Mutations in a nanobody designed against Os04g0348600

The target was the Oryza protein Os04g0348600, or possibly one domain of it: MAQRVGHSADGVFVMIVDEDKSHANFARGMLSSLNFHVIVYSSPVNALVFLENNAQDVAVVLAAVDMKQLSGFQFLEAARVKRQDLQVISK

The starting nanobody, numbered sequentially rather than by an antibody scheme, was: EVQLVESGGGVVQPGGSLRLSCVASRIPFEDYDMAWYRQTPGNQRDWLATIYSDGATFYADSVKGRFTVSRDNAKNTVYLQMNSLRPEDTALYYCRDFGYGYWGQGTLVTVSS

Folding the sequences together gives this model.
């Protein structure tokens, strides 16, 4: 898992879900500097829509705990329904 | 729903250049990250480059230094400038939106002598 997350040729993403765009963009910058391919969502609902059809492209999800549309915990639960082995980390 | 239309493909000699375009509709384009992929027959689509909504870019090692992704938010368009093309770059090229994950229909690039 970690090996594929660090290599862009496979098209596998680290997904960031955070309604605060400045926090999300900061995290993206840090992970991109470590050569991770990152995708960012400011809407947890839109992130779940993406996962519905593209869960196999995502290795790890980093979700903010305090989100208005869905809490980070509600998001984590919904995301694991889409793919059971998805690594999801709250922040 | 998002519609993505790629264009600019064609036949080019090795060492040549092409510029692909992808026009997106029915999205707040300036808010979405966009990417380019390519596919050869019998293979999965390979990721090439991502351009984020803030203009930052990220490239696959196989194309870094040869391909440049850019965007024009006023035209809802993302571009792929491809330089120093090689026969192994022959593929169907797709753009992808990261809002909903939709794909365009693709534009064919053929690099041959």
């Amino acid at each position: 898992m970690a090996q594929r997350v660090g290599h862009s040729a496979d098209g596998v993403f680290v997904m960031i879900v955070d309604e605060d765009k400045s926090h999300a963009n900061f995290a993206r910058g840090m992970l991109s500097s470590l050569n991770f391919h990152v995708i960012v969502y400011s809407s947890p609902v839109n992130a779940l829509v993406f996962l519905e059809n593209n869960a196999q492209d995502v290795a790890v999800v980093l979700a903010a705990v305090d989100m208005k549309q869905l809490s980070g915990f509600q998001f984590l639960e919904a995301a694991r329904v889409k793919r059971q082995d998805l690594q999801v980390i709250s922040k | 729903e998002v519609q993505l239309v790629e264009s600019g493909g064609g036949v080019v000699q090795p060492g040549g250049s092409l510029r692909l375009s992808c026009v997106a509709s029915r999205i707040p384009f300036e808010d979405y990250d966009m990417a380019w992929y390519r596919q050869t027959p019998g293979n999965q689509r390979d990721w090439l480059a991502t351009i984020y909504s803030d203009g930052a870019t990220f490239y696959a090692d196989s194309v870094k230094g040869r391909f440049t992704v850019s965007r024009d938010n006023a035209k809802n368009t993302v571009y792929l400038q491809m330089n120093s093309l090689r026969p192994e770059d022959t593929a169907l090229y797709y753009c992808r939106d990261f809002g909903y994950g939709y794909w365009g229909q693709g534009t064919l690039v053929t690099v041959s002598s």

All structures and binding effects described here were predicted by computation, and none should be taken as an experimental result.

The first design combined R96W and Y100W in CDR3 of the starting nanobody, which served as the initial template. Arg96 had packed against target Phe50, hydrogen-bonded to Asn54 and formed a salt bridge with Asp57, while Tyr100 had grazed target Val49, Phe50 and Asn54. The pair was predicted to be strongly deleterious. No reliable pose emerged, possibly because tryptophan is bulky and cannot replace the charge pairing of arginine.

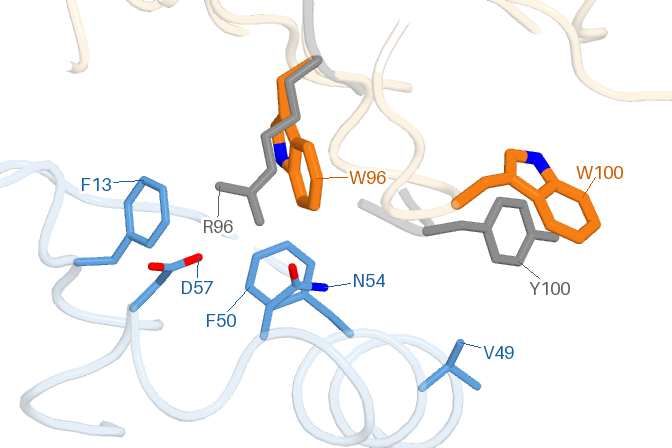
R96W and Y100W overlaid on the template pose near target Phe50, Asn54 and Asp57, with old side chains gray, new ones orange and target residues blue. The close-ups each come from a single predicted structure, whose polar contacts are dashed; the text follows the consensus of the predictions, so the two can differ.

F29S and E30D changed two CDR1 residues that had no persistent contact with the target. This design was a better predicted binder and became the template. Neither new residue engaged the target consistently, so the contacts did not explain the gain.

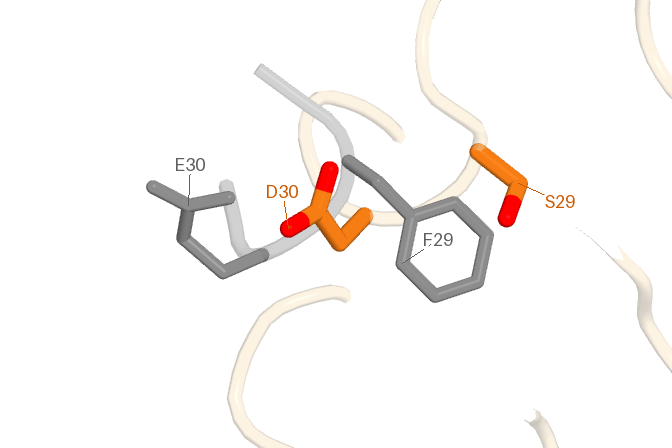
F29S and E30D, with no target residue near enough to draw.

Y52R, R96K and Y100Q followed. In CDR2, Tyr52 had rested against target Arg28 and hydrogen-bonded to the Val38 backbone. Arg96 had bonded to target Asn54 and Asp57, and Tyr100 had contacted target Val49 and Asn54. The result was a much poorer predicted binder, with no dependable pose. An arginine beside target Arg28 may have been repelled, and lysine offers fewer hydrogen-bonding options than arginine.

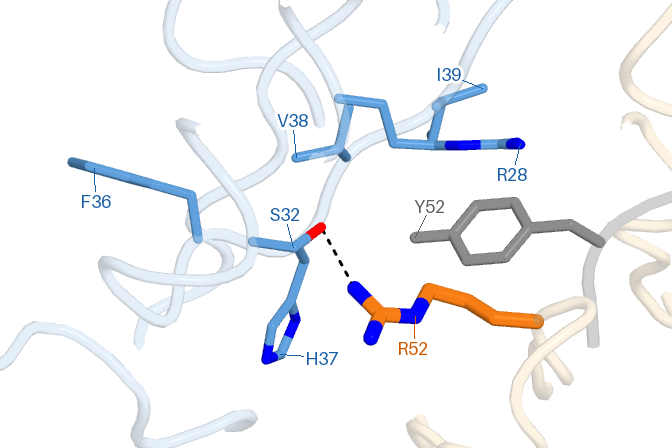
Y52R with target Arg28, His37 and Val38.

The next design carried D33Q, F58N and Y100R. Asp33 had lain against target Ile39, Phe58 had covered target Ser32, Asn35, Phe36 and His37, and Tyr100 had packed on target Val49 while its backbone bonded to Asn54. The combination was predicted to be beneficial and became the template. Gln33 added packing and a hydrogen bond at target Val40, Asn58 bonded to the target Phe36 backbone, and Arg100 preserved the tyrosine's contacts. Binder Asp31 also engaged target Tyr41 and Ser42. The amides probably suited the target's exposed backbone, although no single mutation could be credited.

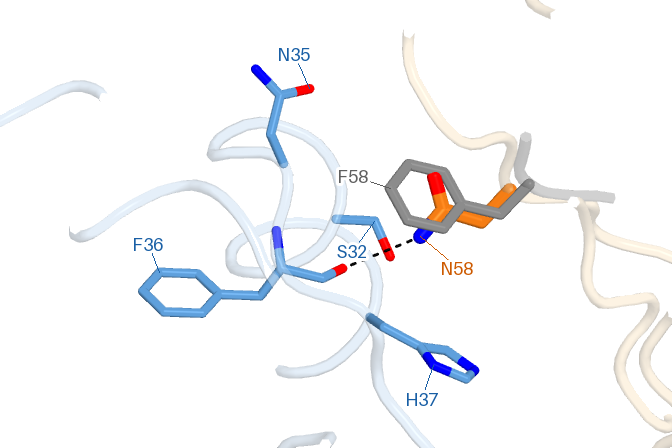
F58N with target Ser32, Asn35, Phe36 and His37.

Y52F, D54Y and R96E altered the tyrosine contacting target Arg28 and Val38, the aspartate paired with target Arg28, and the arginine paired with target Asp57. Together they were predicted to be highly deleterious. The nanobody adopted a different pose, with Phe52 on target Phe13, Tyr54 bonded to the target Val38 backbone and Glu96 disengaged. Losing both salt bridges and the Tyr52 hydroxyl probably undermined the original arrangement.

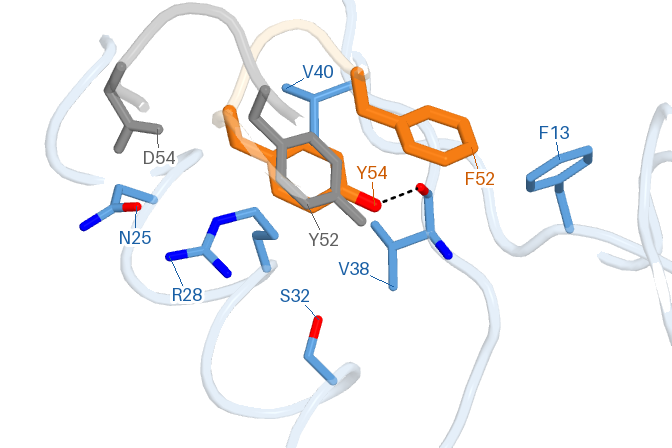
Y52F and D54Y with target Phe13, Arg28, Val38 and Val40.

R96I and G101L replaced the partner of target Asn54 and Asp57 and a CDR3 glycine that skimmed target Phe50 and Asn54. This was a far poorer predicted binder. In a shifted pose, Ile96 met target Val5 and Leu101 met target Ala2, Val49 and Phe50, while binder Trp47 and Thr50 lost their hydrogen bonds to target His37. The new hydrophobic contacts apparently could not compensate for the polar ones.

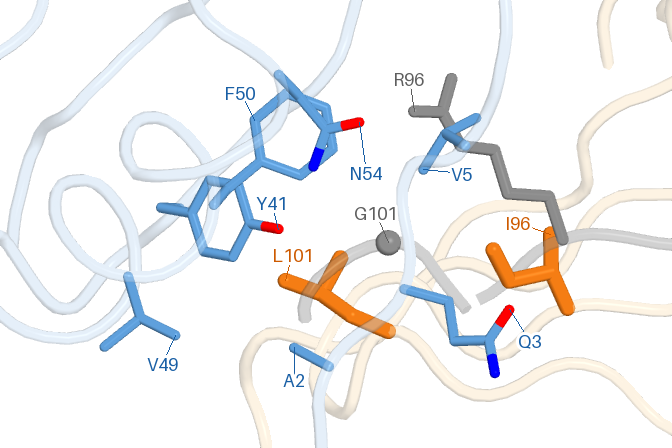
G101L and R96I with target Ala2, Val5, Val49 and Phe50.

Q33M was paired with A56E. Gln33 had packed on target Ile39 and Val40 and bonded to the Val40 backbone, whereas Ala56 had only brushed target Arg28. The mutations were predicted to be deleterious. Met33 extended its packing to target Tyr41 but lost the hydrogen bond, which may have been the more valuable interaction. Glu56 lay against target Arg28 without forming a salt bridge.

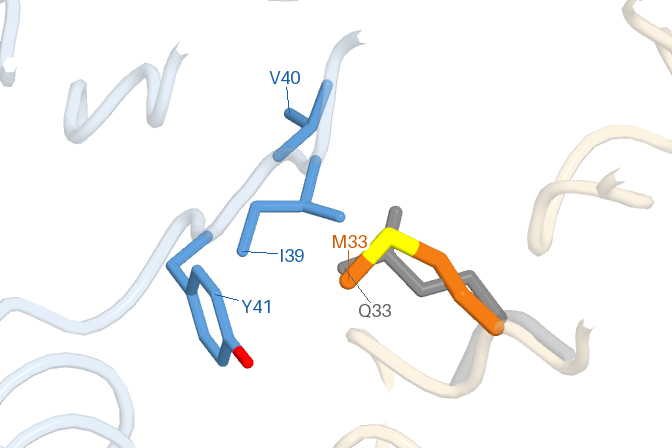
Q33M with target Ile39, Val40 and Tyr41.

D30S and G101L changed residues with marginal contacts, Asp30 to target Lys21 and Ser42, and Gly101 to target Phe50 and Asn54. A much poorer predicted binder resulted. Ser30 stayed peripheral and Leu101 reached target Asn53, but Arg100 lost its hold on target Val49 and Asn54, and binder Thr50 its bond to target His37. A side chain at position 101 may have disturbed the seating of CDR3.

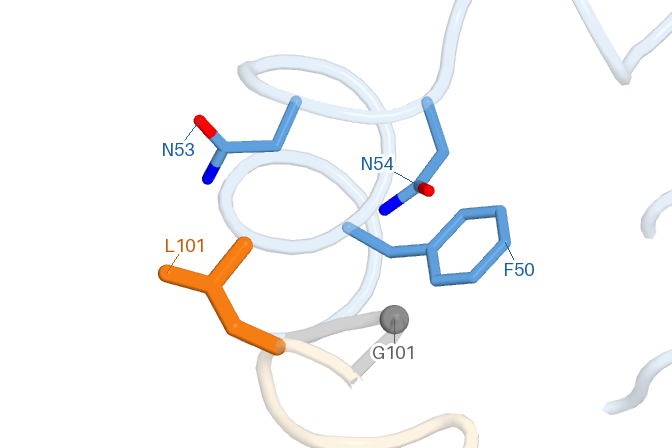
G101L with target Phe50, Asn53 and Asn54.

D30E, D54M and G101T changed the same two lightly contacting residues and the aspartate paired with target Arg28. This set was predicted to be deleterious. Glu30 and Thr101 made only glancing contacts, and Met54 settled against target Asn25. The pose shifted and the hydrogen bonds to target His37 and Phe36 disappeared, suggesting that the lost salt bridge had helped position CDR2.

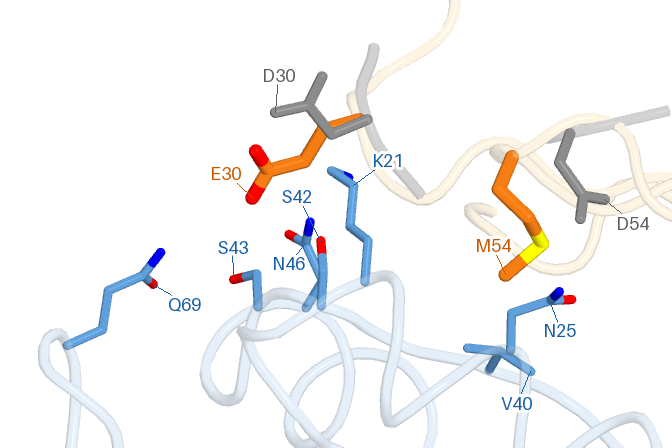
D30E and D54M with target Lys21, Asn25 and Ser42.

D31A and F98I came next. Asp31 had packed on target Tyr41 and hydrogen-bonded to Ser42, Ser43 and Asn46. Phe98 had nestled against target Phe13, Ile39 and Phe50, with its backbone bonded to Tyr41. The design was a far poorer predicted binder and could not be placed reliably. Alanine lacks side-chain hydrogen bonding, and isoleucine probably filled the hydrophobic patch less well than a ring.

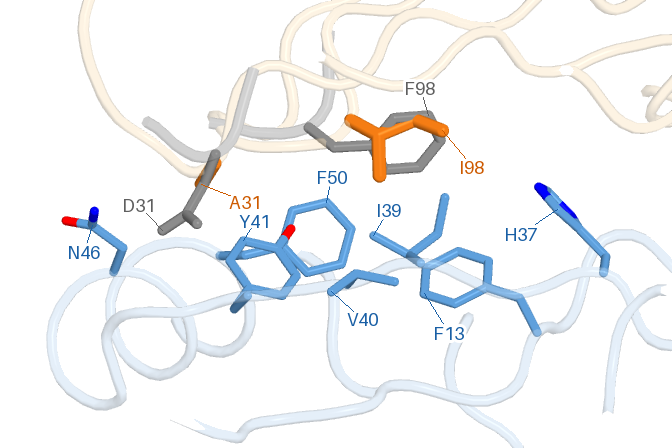
F98I and D31A overlaid on the template pose near target Phe13, Ile39, Tyr41, Asn46 and Phe50.

Y52I and G99H replaced the tyrosine at target Arg28 and Val38 and a CDR3 glycine lying close to target Asn46, Val49 and Phe50. Their effect was predicted to be strongly deleterious, and the pose was uncertain. Isoleucine could not supply the tyrosine's hydroxyl, and histidine may have crowded the target helix.

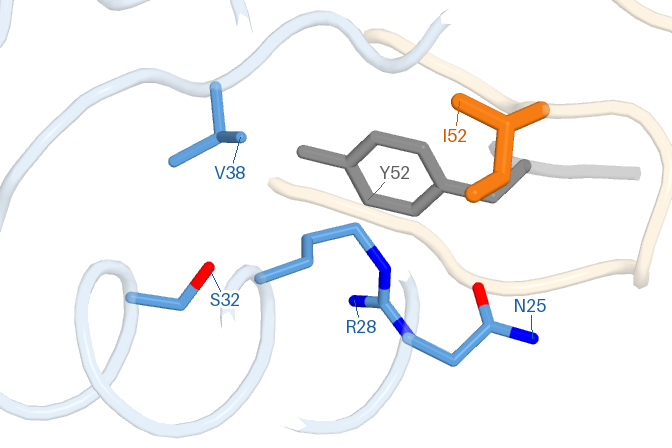
Y52I with target Arg28, Ser32 and Val38.

D30G and D31L removed adjacent CDR1 carboxylates, the first barely reaching the target and the second bonded to target Ser42, Ser43 and Asn46. This design was a much poorer predicted binder. Neither replacement held a contact, although binder Tyr32 engaged target Val40 and Tyr41. Leucine was probably ill suited to these polar partners.

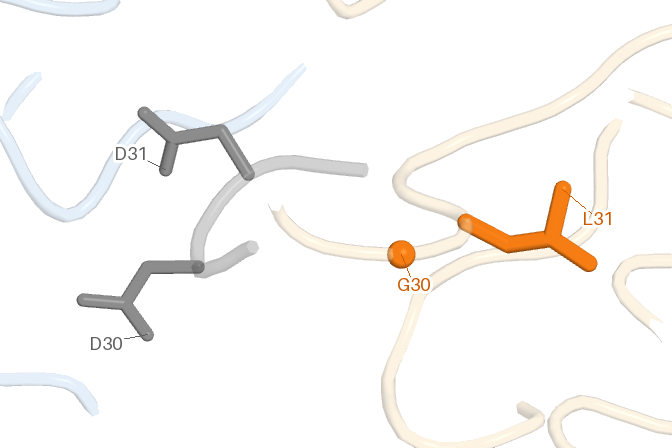
D31L and D30G with the old binder overlaid on the new pose and no target residue near enough to draw.

A56D, F98I and G99Q affected the alanine near target Arg28, the ring on target Phe13, Ile39 and Phe50, and the glycine beside target Val49. The three were predicted to be highly deleterious. Asp56 formed a salt bridge with target Arg28 and Gln99 bonded to target Val40 and Tyr41, but Ile98 missed target Phe50. The pose shifted and Asp31 and Tyr52 lost contacts, so the new bonds seemed to come at the expense of the overall fit.

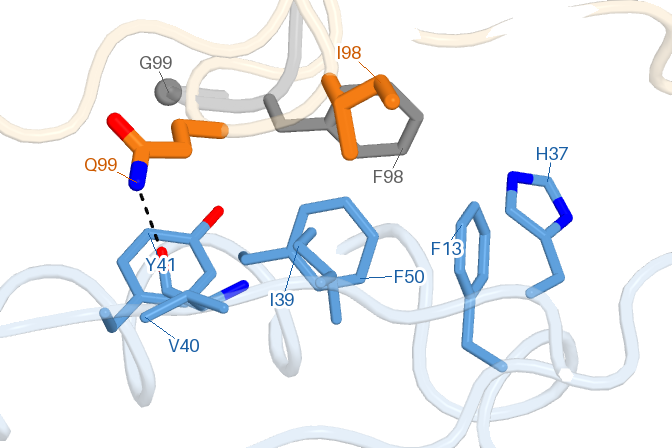
F98I and G99Q with target Phe13, Ile39, Val40, Tyr41 and Phe50.

S53D and G99S changed a CDR2 serine with no lasting target contact and the glycine grazing target Asn46, Val49 and Phe50. The pair was predicted to be beneficial, and this design became the template. Asp53 remained unengaged, Ser99 kept the same light contacts, and Gln33 stopped packing on target Ile39. These contacts offered no clear reason for the improvement.

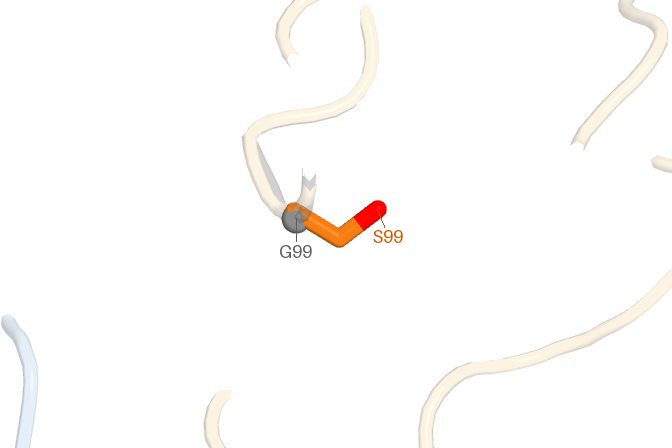
G99S, with no target residue near enough to draw.

Y52L and S99T replaced the tyrosine bonded to target Val38 and the serine lightly touching target Asn46, Val49 and Phe50. The outcome was a far poorer predicted binder. Thr99 behaved like serine, while Leu52 packed on target Arg28 and Ile39 without the hydrogen bond. The bonds to target His37 also vanished, suggesting that Tyr52 had helped align the neighboring binder residues.

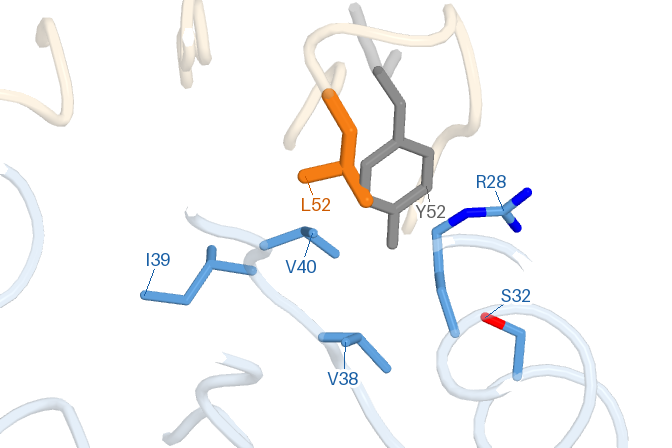
Y52L with target Arg28, Val38 and Ile39.

Y52T and G101F exchanged the tyrosine at target Arg28 and Val38 and the glycine near target Phe50 and Asn54. They were predicted to be severely deleterious, and no trustworthy pose was obtained. Threonine's hydroxyl probably fell short of target Val38, while phenylalanine may have been too large for position 101.

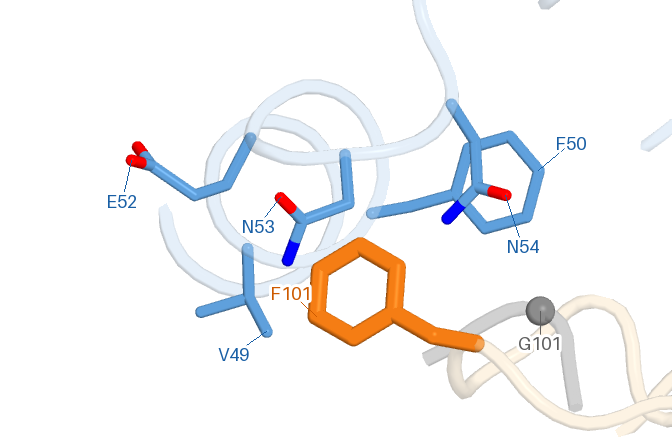
G101F overlaid on the template pose near target Phe50, Asn53 and Asn54.

F98M and R100P altered the ring on target Phe13, Ile39 and Phe50 and the arginine packed on target Val49. This was a poorer predicted binder. Both positions kept their backbone hydrogen bonds, but Met98 lost target Ile39 and Pro100 lost target Val49. Thinner packing by CDR3 was the likely cause, even though Gln33 regained target Ile39.

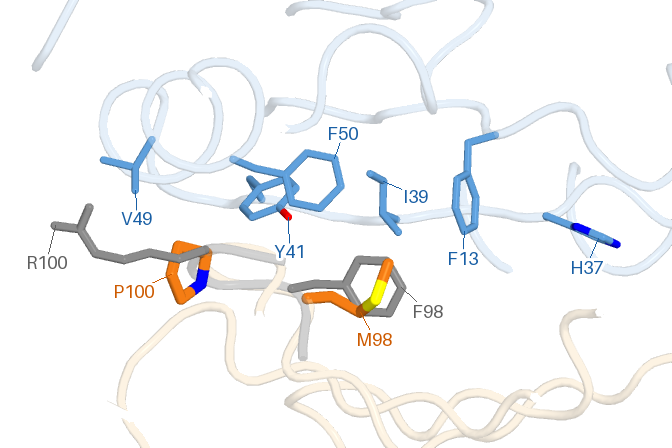
F98M and R100P with target Phe13, Ile39, Val49 and Phe50.

D54H and G101Y replaced the aspartate bonded to target Asn25 and Arg28 and the glycine skimming target Phe50 and Asn54. The combination was predicted to be strongly deleterious. His54 kept the Asn25 bond but not the salt bridge, Tyr101 lay against target Asn53, and the hydrogen bonds to target His37 and Phe36 were lost. The missing charge and the added bulk could each have contributed.

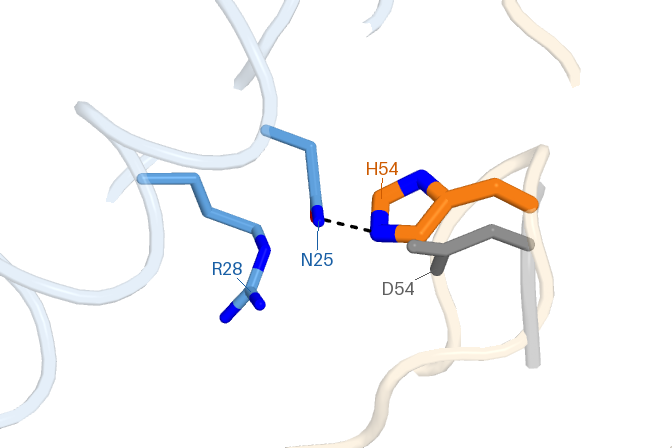
D54H with target Asn25 and Arg28.

Y52E, S99T and G101D changed the tyrosine at target Arg28 and Val38 and two small residues bordering target Phe50. The design was a much poorer predicted binder. In a different pose, Glu52 formed a salt bridge with target Arg28, while Thr99 and Asp101 had no stable contacts. Charge pairing apparently did not make up for the lost packing and backbone bond.

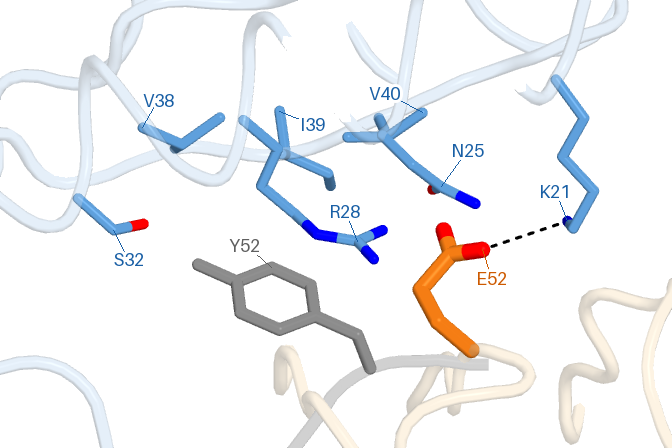
Y52E with target Arg28, Val38 and Ile39.

The best design overall carried F29S, E30D, D33Q, S53D, F58N, G99S and Y100R. It was a far better predicted binder than the starting nanobody, with a confidently modelled interface and this sequence: EVQLVESGGGVVQPGGSLRLSCVASRIPSDDYQMAWYRQTPGNQRDWLATIYDDGATNYADSVKGRFTVSRDNAKNTVYLQMNSLRPEDTALYYCRDFSRGYWGQGTLVTVSS

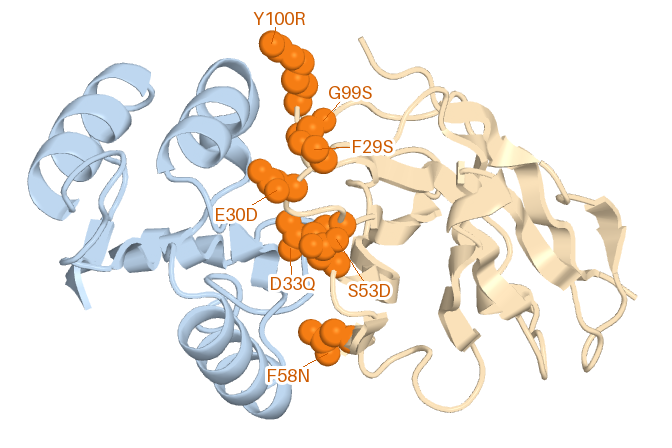
The final complex, with the target pale blue, the binder pale orange and side chains that differ from the start as orange spheres.

Overall, the predictions favored hydrogen bonds along the target backbone from Phe36 to Ser42, supplied by binder Asn58, Tyr52, Gln33 and Asp31, while framework Trp47 and CDR2 Thr50 held target His37. They also favored an aromatic ring at binder position 98 against target Phe13, Ile39 and Phe50, and complementary charges on either side, with binder Asp54 facing target Arg28 and binder Arg96 facing target Asp57. Position 100 accepted tyrosine or arginine, both able to pack on target Val49.

The predictions disfavored anything larger than serine at binder position 99, every replacement tried for Tyr52, Arg96 or Gly101, and the exchange of Asp31, Gln33 or Asp54 for hydrophobic residues. Because every design combined mutations, these preferences were inferred from recurring patterns rather than from isolated changes.